User: The target is a (+)-neomenthol dehydrogenase-like protein from Rhynchospora, possibly just one domain: MMEAFLPLLQLSNAGRIVNVSSTRGQLQDLREKLRKELEDIDNLTVERIDQLTNSFPKHVRDNMVEKDGWPPRFDAYRASKVLMNAYTRIIAKRYPGVTINCVNPGYVRTDFNSNTGALTVSEGAEGPAMVALAQGGPTGQFYDQTRLSTF

The starting design is a 71-residue minibinder: SFQIMYFDNIKNEKLKKDLKKLLKKMPGVKIVEDKDGNIVALINHPFSSPEENKADEEIYKAIKELIKKHQ

The predicted pose of the binder on its target:
Amino acid sequence: MMEAFLPLLQLSNAGRIVNVSSTRGQLQDLREKLRKELEDIDNLTVERIDQLTNSFPKHVRDNMVEKDGWPPRFDAYRASKVLMNAYTRIIAKRYPGVTINCVNPGYVRTDFNSNTGALTVSEGAEGPAMVALAQGGPTGQFYDQTRLSTF
Amino acid sequence: SFQIMYFDNIKNEKLKKDLKKLLKKMPGVKIVEDKDGNIVALINHPFSSPEENKADEEIYKAIKELIKKHQ
């Protein structure tokens, strides 16, 4: 979806994309081989990310996620966020005229977590809104709520 | 998955009109246009299924036609 809209965003003056992500997608929880591969943005390709995305459901069913280097019993939510973060970094490099970032909104009270989050919906929206509306900010980065962080 | 897309000050009014029309047709998308003509799209795109992949292909085609029309 994001890649299809990029040409239209390039026709605007300073187009921006915010991908709502999670600290669950940060690289620190991965085993060394996969973590280093995903950190190496200069050599990481969209094709490789697509391969990891397409193979993950099969490996979950077969209890074989470790075959691609994921930690044992790594779940689909966390994998989706890891791969979204990786896509963001690659696409931001390819399209320097568009600002593309990931933002963790925080642990927001939602029906999904039975309203156990520490943040209201309004508080959870603050980071994504700030990053989407900011002029002159960095691209290809991860924000933890309103603060610049690392992948 | 949730995305925010910000289209800053599109000067081509016909393109902007066509873009808003496209975005309003997309399931899970809300748009806001400010006084200065900037468009914010709030996109809640569910997981892809075979049926959603077909719908995505039609959207991609419409986007490509929109770009071609306004080059």
């Amino acid at each position: 979806m994001m890649e299809a809209f990029l040409p239209l965003l390039q026709l605007s003056n300073a187009g921006r994309i915010v991908n709502v992500s999670s600290t669950r997608g940060q690289l620190q929880d991965l085993r060394e081989k996969l973590r280093k591969e995903l950190e190496d943005i200069d050599n990481l390709t969209v094709e490789r990310i697509d391969q990891l995305t397409n193979s993950f459901p099969k490996h979950v069913r077969d209890n074989m996620v470790e075959k691609d280097g994921w930690p044992p019993r790594f779940d689909a939510y966390r994998a989706s966020k890891v791969l979204m973060n990786a896509y963001t970094r690659i696409i931001a490099k390819r399209y320097p005229g568009v600002t593309i970032n990931c933002v963790n909104p925080g642990y927001v009270r939602t029906d999904f977590n039975s309203n156990t989050g520490a943040l209201t919906v309004s508080e959870g929206a603050e980071g994504p809104a700030m990053v989407a509306l900011a002029q002159g900010g960095p691209t290809g980065q991860f924000y933890d709520q309103t603060r610049l962080s690392t992948f | 998955s949730f995305q925010i897309m910000y289209f800053d000050n599109i000067k081509n009014e016909k393109l902007k009109k066509d873009l808003k029309k496209l975005l309003k047709k997309m399931p899970g998308v809300k748009i806001v246009e400010d006084k200065d003509g900037n468009i914010v799209a709030l996109i809640n795109h569910p997981f892809s299924s075979p049926e959603e992949n077909k719908a995505d292909e039609e959207i991609y085609k419409a986007i490509k036609e929109l770009i071609k029309k306004h080059q």

How does it sit?

Expert: All structures and binding changes here are computed, not measured in a lab. The binder's first strand pairs with a target strand, with Phe2, Ile4 and Tyr6 making backbone hydrogen bonds to target Val20, Val18 and Arg16. Binder Asp8 then hydrogen-bonds to target Asn13 and Ala14 in a loop. Binder Met5, Phe7 and both helices cover a hydrophobic target helix bearing Phe5, Leu8, Leu9 and Leu11.

User: Is Leu15→Gly predicted to improve or spoil binding?

Expert: It is predicted to spoil it. Leu15, in the binder's first helix, rests against target Leu11. Glycine has no side chain to do that, and the binder shifts, taking its Ile4 off target Pro128 and Ala132. Glycine's flexibility may also unsettle the helix.

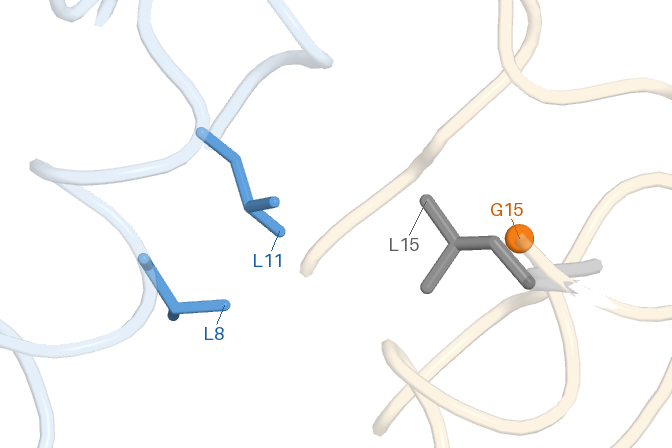
Leu15→Gly near target Leu8 and Leu11, with the old side chain gray, the new residue orange and the target's residues blue. Dashes in these pictures mark polar contacts in a single prediction; the text follows the consensus of the predictions, so the two can differ.

User: Will the target be bound less tightly after Met26→Tyr?

Expert: No, about equally tightly in the prediction. This binder loop residue keeps target Phe5 and gives up Met1, so the aromatic ring seems an even trade.

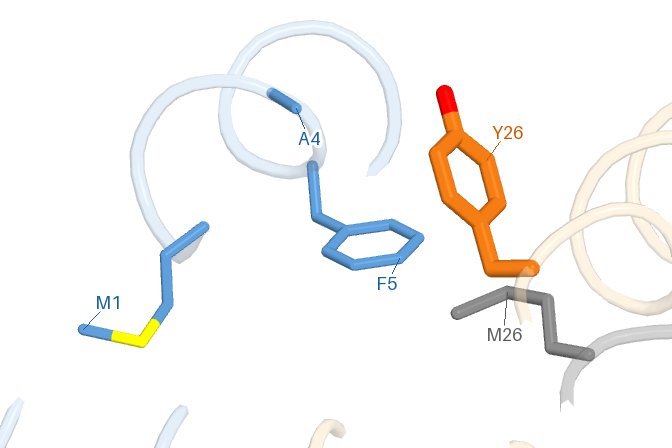
Met26→Tyr with target Met1, Ala4 and Phe5.

User: Is predicted binding preserved, improved or reduced following Asp8→Glu?

Expert: Preserved. The longer acid keeps the backbone bond to target Asn13 and loses the other hydrogen bonds to that loop. It reaches target Arg16 for a salt bridge and Gln135 for a hydrogen bond, which may compensate.

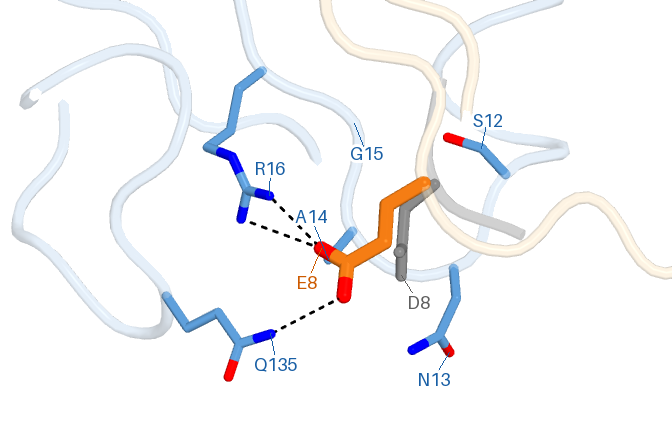
Asp8→Glu with target Asn13, Ala14, Arg16 and Gln135.

User: What happens if we go with Ile4→Val + Ile67→Met?

Expert: Predicted binding is roughly unchanged. Binder Val4 still pairs with target Val18, but touches Leu133 instead of Pro128 and Ala132. Met67, in the binder's second helix, adds target Leu11 to Pro7 and Leu8. The starting design remains the best design so far.

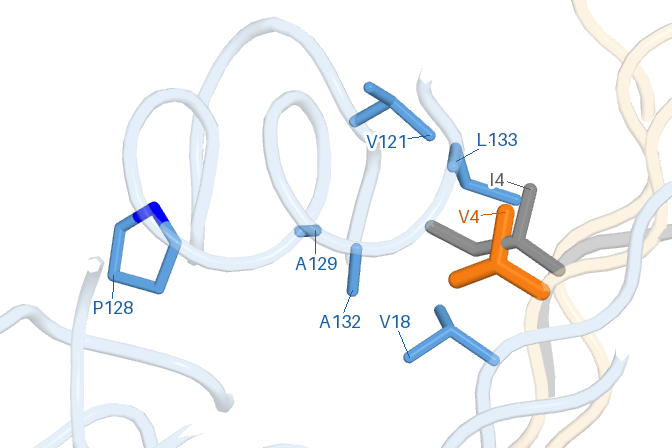
Ile4→Val with target Val18, Pro128, Ala132 and Leu133.

User: Summarise the binding consequence of Phe2→Ile.

Expert: Enhanced predicted binding, so the edit is carried forward. Both residues hydrogen-bond to target Val20 and lean on it, so local contacts don't explain the gain, though isoleucine's branched shape generally suits strands. The binder also moves, bringing its Ile4, Glu51 and Ala55 against target Val18, Phe112 and Thr110 respectively.

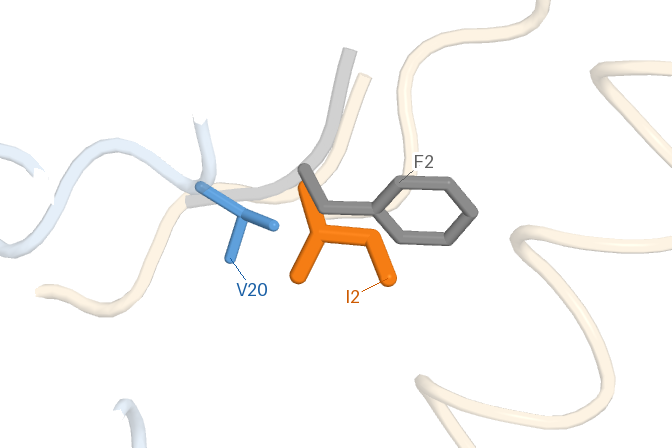
Phe2→Ile beside target Val20.

User: Does Asp8→Leu tend to improve or spoil binding?

Expert: It tends to spoil it in the prediction. In the best design so far, binder Asp8 hydrogen-bonds to target Ser12, Asn13 and Ala14. Leucine makes none of those bonds and lies against target Leu8 and Leu9, with the binder docked differently.

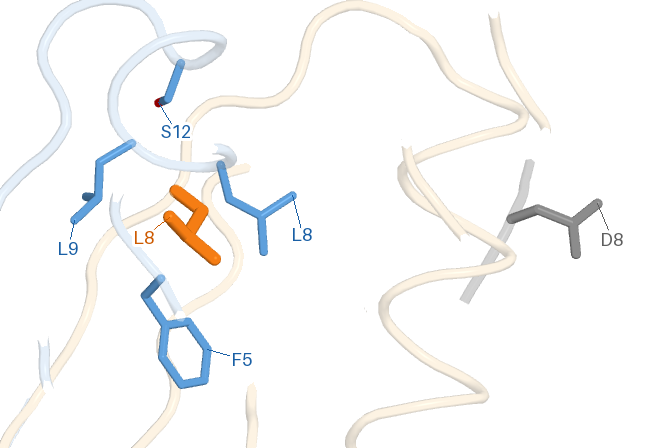
Asp8→Leu with target Phe5, Leu8, Leu9 and Ser12, the old binder overlaid on the new pose.

User: Will the target be held less tightly after Asp8→Phe?

Expert: Yes, less tightly, as modelled. The loop bonds again vanish and the binder takes another position, with the ring against target Phe5, Leu8 and Leu9. Hydrophobic contact apparently cannot replace this polar anchor.

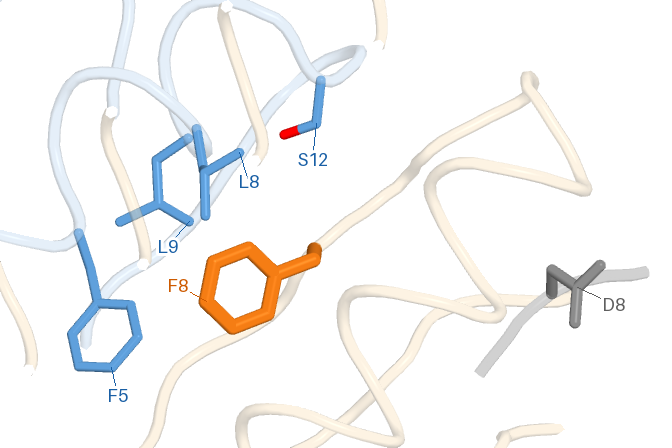
Asp8→Phe with target Phe5, Leu8, Leu9 and Ser12, the old binder overlaid on the new pose.

User: Is binding preserved, improved or reduced following Phe7→Met + Asp8→Ala?

Expert: Greatly reduced in the prediction. Binder Phe7 covers target Leu8 and Leu9, whereas methionine reaches only Leu9. Binder Ala8 merely grazes target Ser12 and Ala14, without hydrogen bonds. Either loss could matter, and this step cannot separate them.

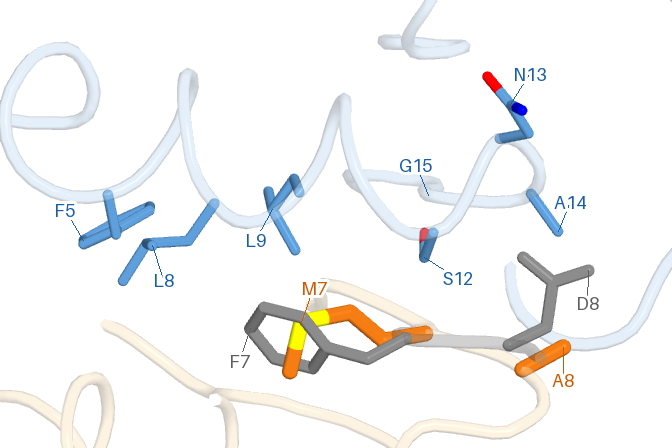
Phe7→Met + Asp8→Ala with target Leu8, Leu9 and the Ser12 to Gly15 loop.

User: What happens with Ala62→Asn?

Expert: Nothing much, by prediction. This residue in the binder's second helix loses target Val121, and a shift undoes the Val18, Phe112 and Thr110 contacts that came with Phe2→Ile. Others form, including binder Tyr6 with target Leu133, so those three seem replaceable.

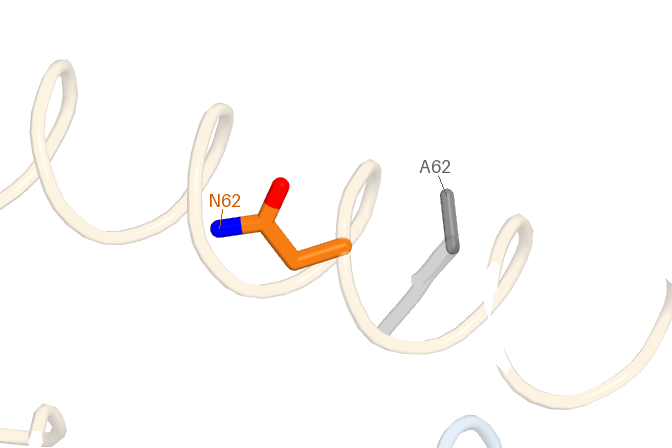
Ala62→Asn, the old binder overlaid on the new pose, with no target residue close enough to draw.

User: Sum up the consequence of Asp8→Ser.

Expert: Essentially unaltered predicted binding. Despite a shift, serine retains hydrogen bonds to the backbone of target Asn13 and Ala14. Together with the glutamate result, this suggests the position needs hydrogen bonding more than charge.

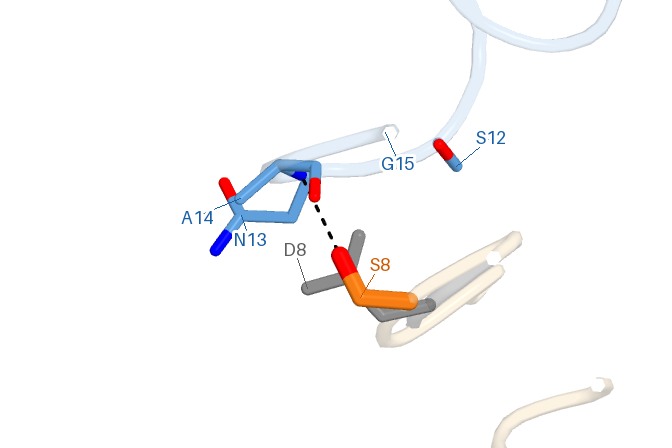
Asp8→Ser beside target Ser12, Asn13, Ala14 and Gly15.

User: Does Leu66→Val improve or spoil binding?

Expert: It is predicted to do neither. Leu66, in the binder's second helix, spans target Ala125, Glu126 and Ala129. The shorter valine reaches only Ala129, so the extra coverage seems dispensable.

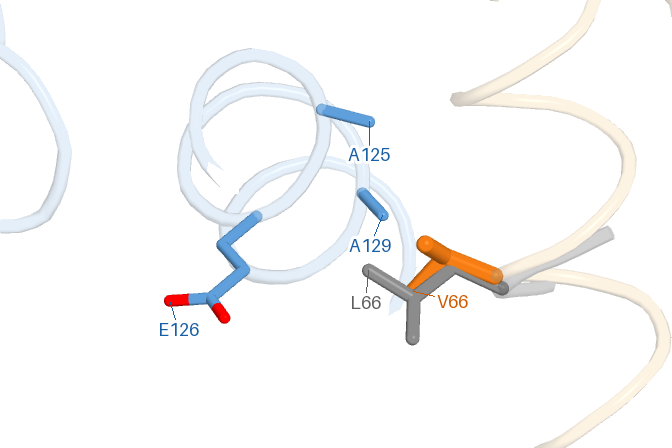
Leu66→Val with target Ala125, Glu126 and Ala129.

User: Will binding be looser after His45→Phe + Phe47→Tyr?

Expert: No, it is expected to be about as tight. Phe45, in the binder's third strand, meets target Met1 as histidine does. Binder loop residue 47 stays peripheral, brushing target Ser80 instead of Lys81.

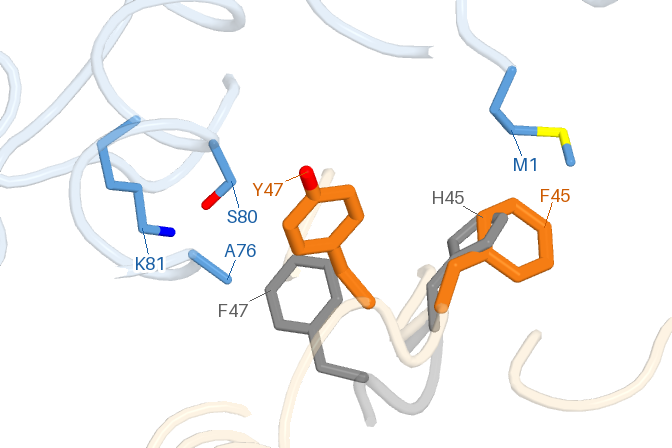
His45→Phe + Phe47→Tyr with target Met1, Ser80 and Lys81.

User: Is binding preserved, improved or reduced following Phe47→Tyr alone?

Expert: Preserved, as computed. The binder shifts and the tyrosine finds no lasting partner. With phenylalanine only skimming target Lys81, there is probably little to lose.

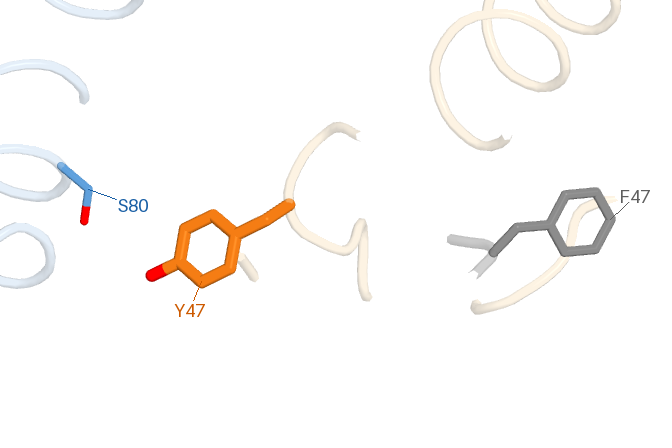
Phe47→Tyr near target Ser80, the old binder overlaid on the new pose.

User: What happens if we go with Ile2→Val + Phe7→Met?

Expert: Predicted binding gets weaker. Binder Val2 keeps both the backbone bond and the side-chain contact with target Val20, while binder Met7 again loses target Leu8. Both steps containing Phe7→Met fare worse, which casts suspicion on it, but it never appears alone.

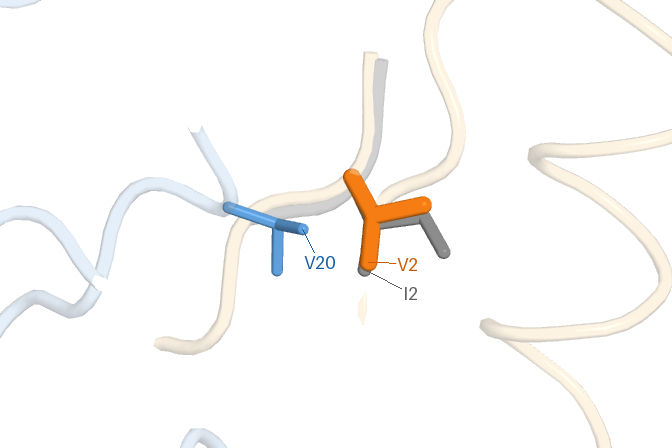
Ile2→Val beside target Val20.

User: Summarise the effect of Ile2→Thr.

Expert: About the same predicted binding. The binder shifts, but threonine holds target Val20 as isoleucine does. Both branch near the backbone, so shape may matter more here than being fully hydrophobic.

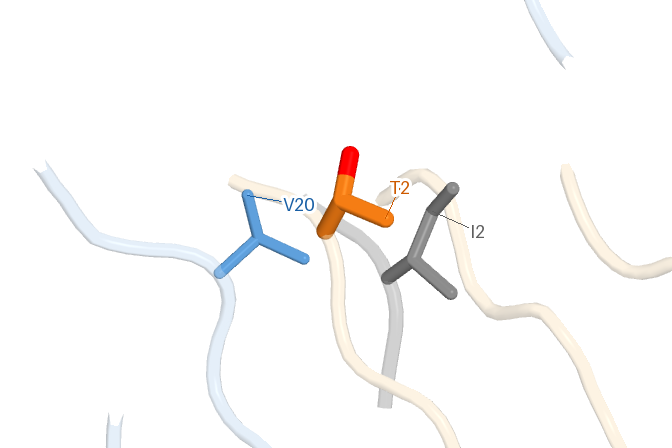
Ile2→Thr beside target Val20.

User: Does Glu52→Thr tend to help or hurt?

Expert: Neither, in the prediction. This position in the binder's second helix loses target Tyr77, while binder Ile59 and Tyr60 pick up target Met1. The exchange appears even, and the best design so far still carries only Phe2→Ile.

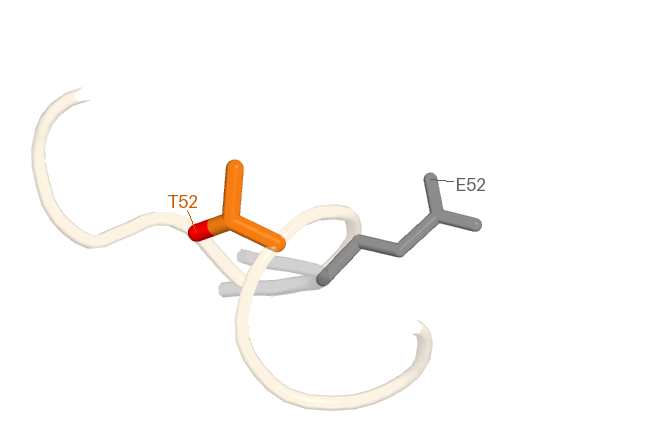
Glu52→Thr, the old binder overlaid on the new pose, with no target residue close enough to draw.

User: Will the target be bound less tightly after Val40→Ile + His70→Tyr?

Expert: No, more tightly by prediction, and both edits are kept. Val40, in the binder's third strand, has no regular partner, whereas isoleucine just reaches target Leu133. Position 70, in the binder's second helix, trades a faint touch on target Leu133 for one on Leu11 as the binder shifts. Larger side chains may suit these leucines, but such light contacts hardly explain the gain, and neither edit can be credited alone.

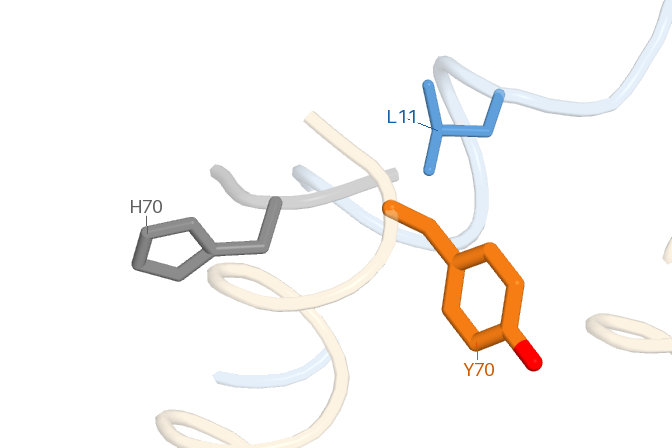
His70→Tyr near target Leu11.

User: Is binding preserved, improved or reduced following Leu19→Arg?

Expert: Improved in the prediction, so it is kept. Leu19, in the binder's first helix, only brushes target Phe5 and Leu8. Arginine lies against target Leu8 and hydrogen-bonds to Ser12. Its long carbon chain and polar tip plausibly suit this spot, where a hydrophobic helix meets a polar loop. The binder shifts too, and its Asp8 gains bonds to target Ser12 while losing some to Asn13.

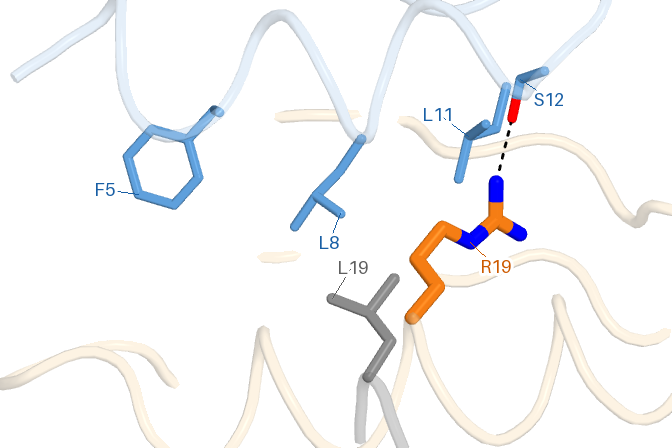
Leu19→Arg with target Phe5, Leu8, Leu11 and Ser12.

User: Which design is best overall?

Expert: The one carrying Phe2→Ile + Leu19→Arg + Val40→Ile + His70→Tyr: SIQIMYFDNIKNEKLKKDRKKLLKKMPGVKIVEDKDGNIIALINHPFSSPEENKADEEIYKAIKELIKKYQ

It is predicted to bind far better than the starting design, with a confidently modelled interface. The strand pairing persists, while the binder's second helix now lies along target Val121, Ala125, Pro128, Ala129 and Leu133.

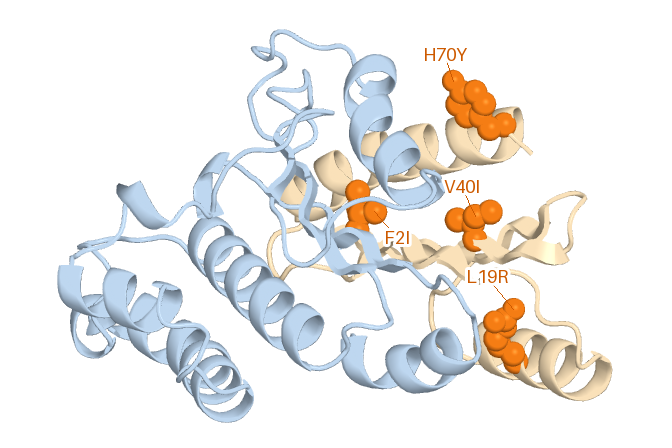
The whole final complex, target pale blue and binder pale orange, with side chains that differ from the start as orange spheres.

User: What does this target want from a binder?

Expert: The predictions favor a strand whose positions 2, 4 and 6 pair with target Val20, Val18 and Arg16. At binder position 2, isoleucine beats phenylalanine, and threonine does about as well as isoleucine. Binder Met5, Phe7, Leu15 and Leu23 supply hydrophobic cover for target Phe5, Leu8, Leu9 and Leu11.

For the target's Ser12 to Gly15 loop, they favor a hydrogen-bonding residue at binder position 8, whether aspartate, serine or glutamate, and arginine at 19 to bridge target Leu8 and Ser12. Binder Ile40 and Tyr70 are favored as a pair, both ending up against target Leu133. Binder positions 26, 45, 47, 52, 62 and 66 tolerate the replacements tried.

The predictions argue against large hydrophobic residues at binder position 8, glycine at 15 and, less certainly, giving up the aromatic ring at 7.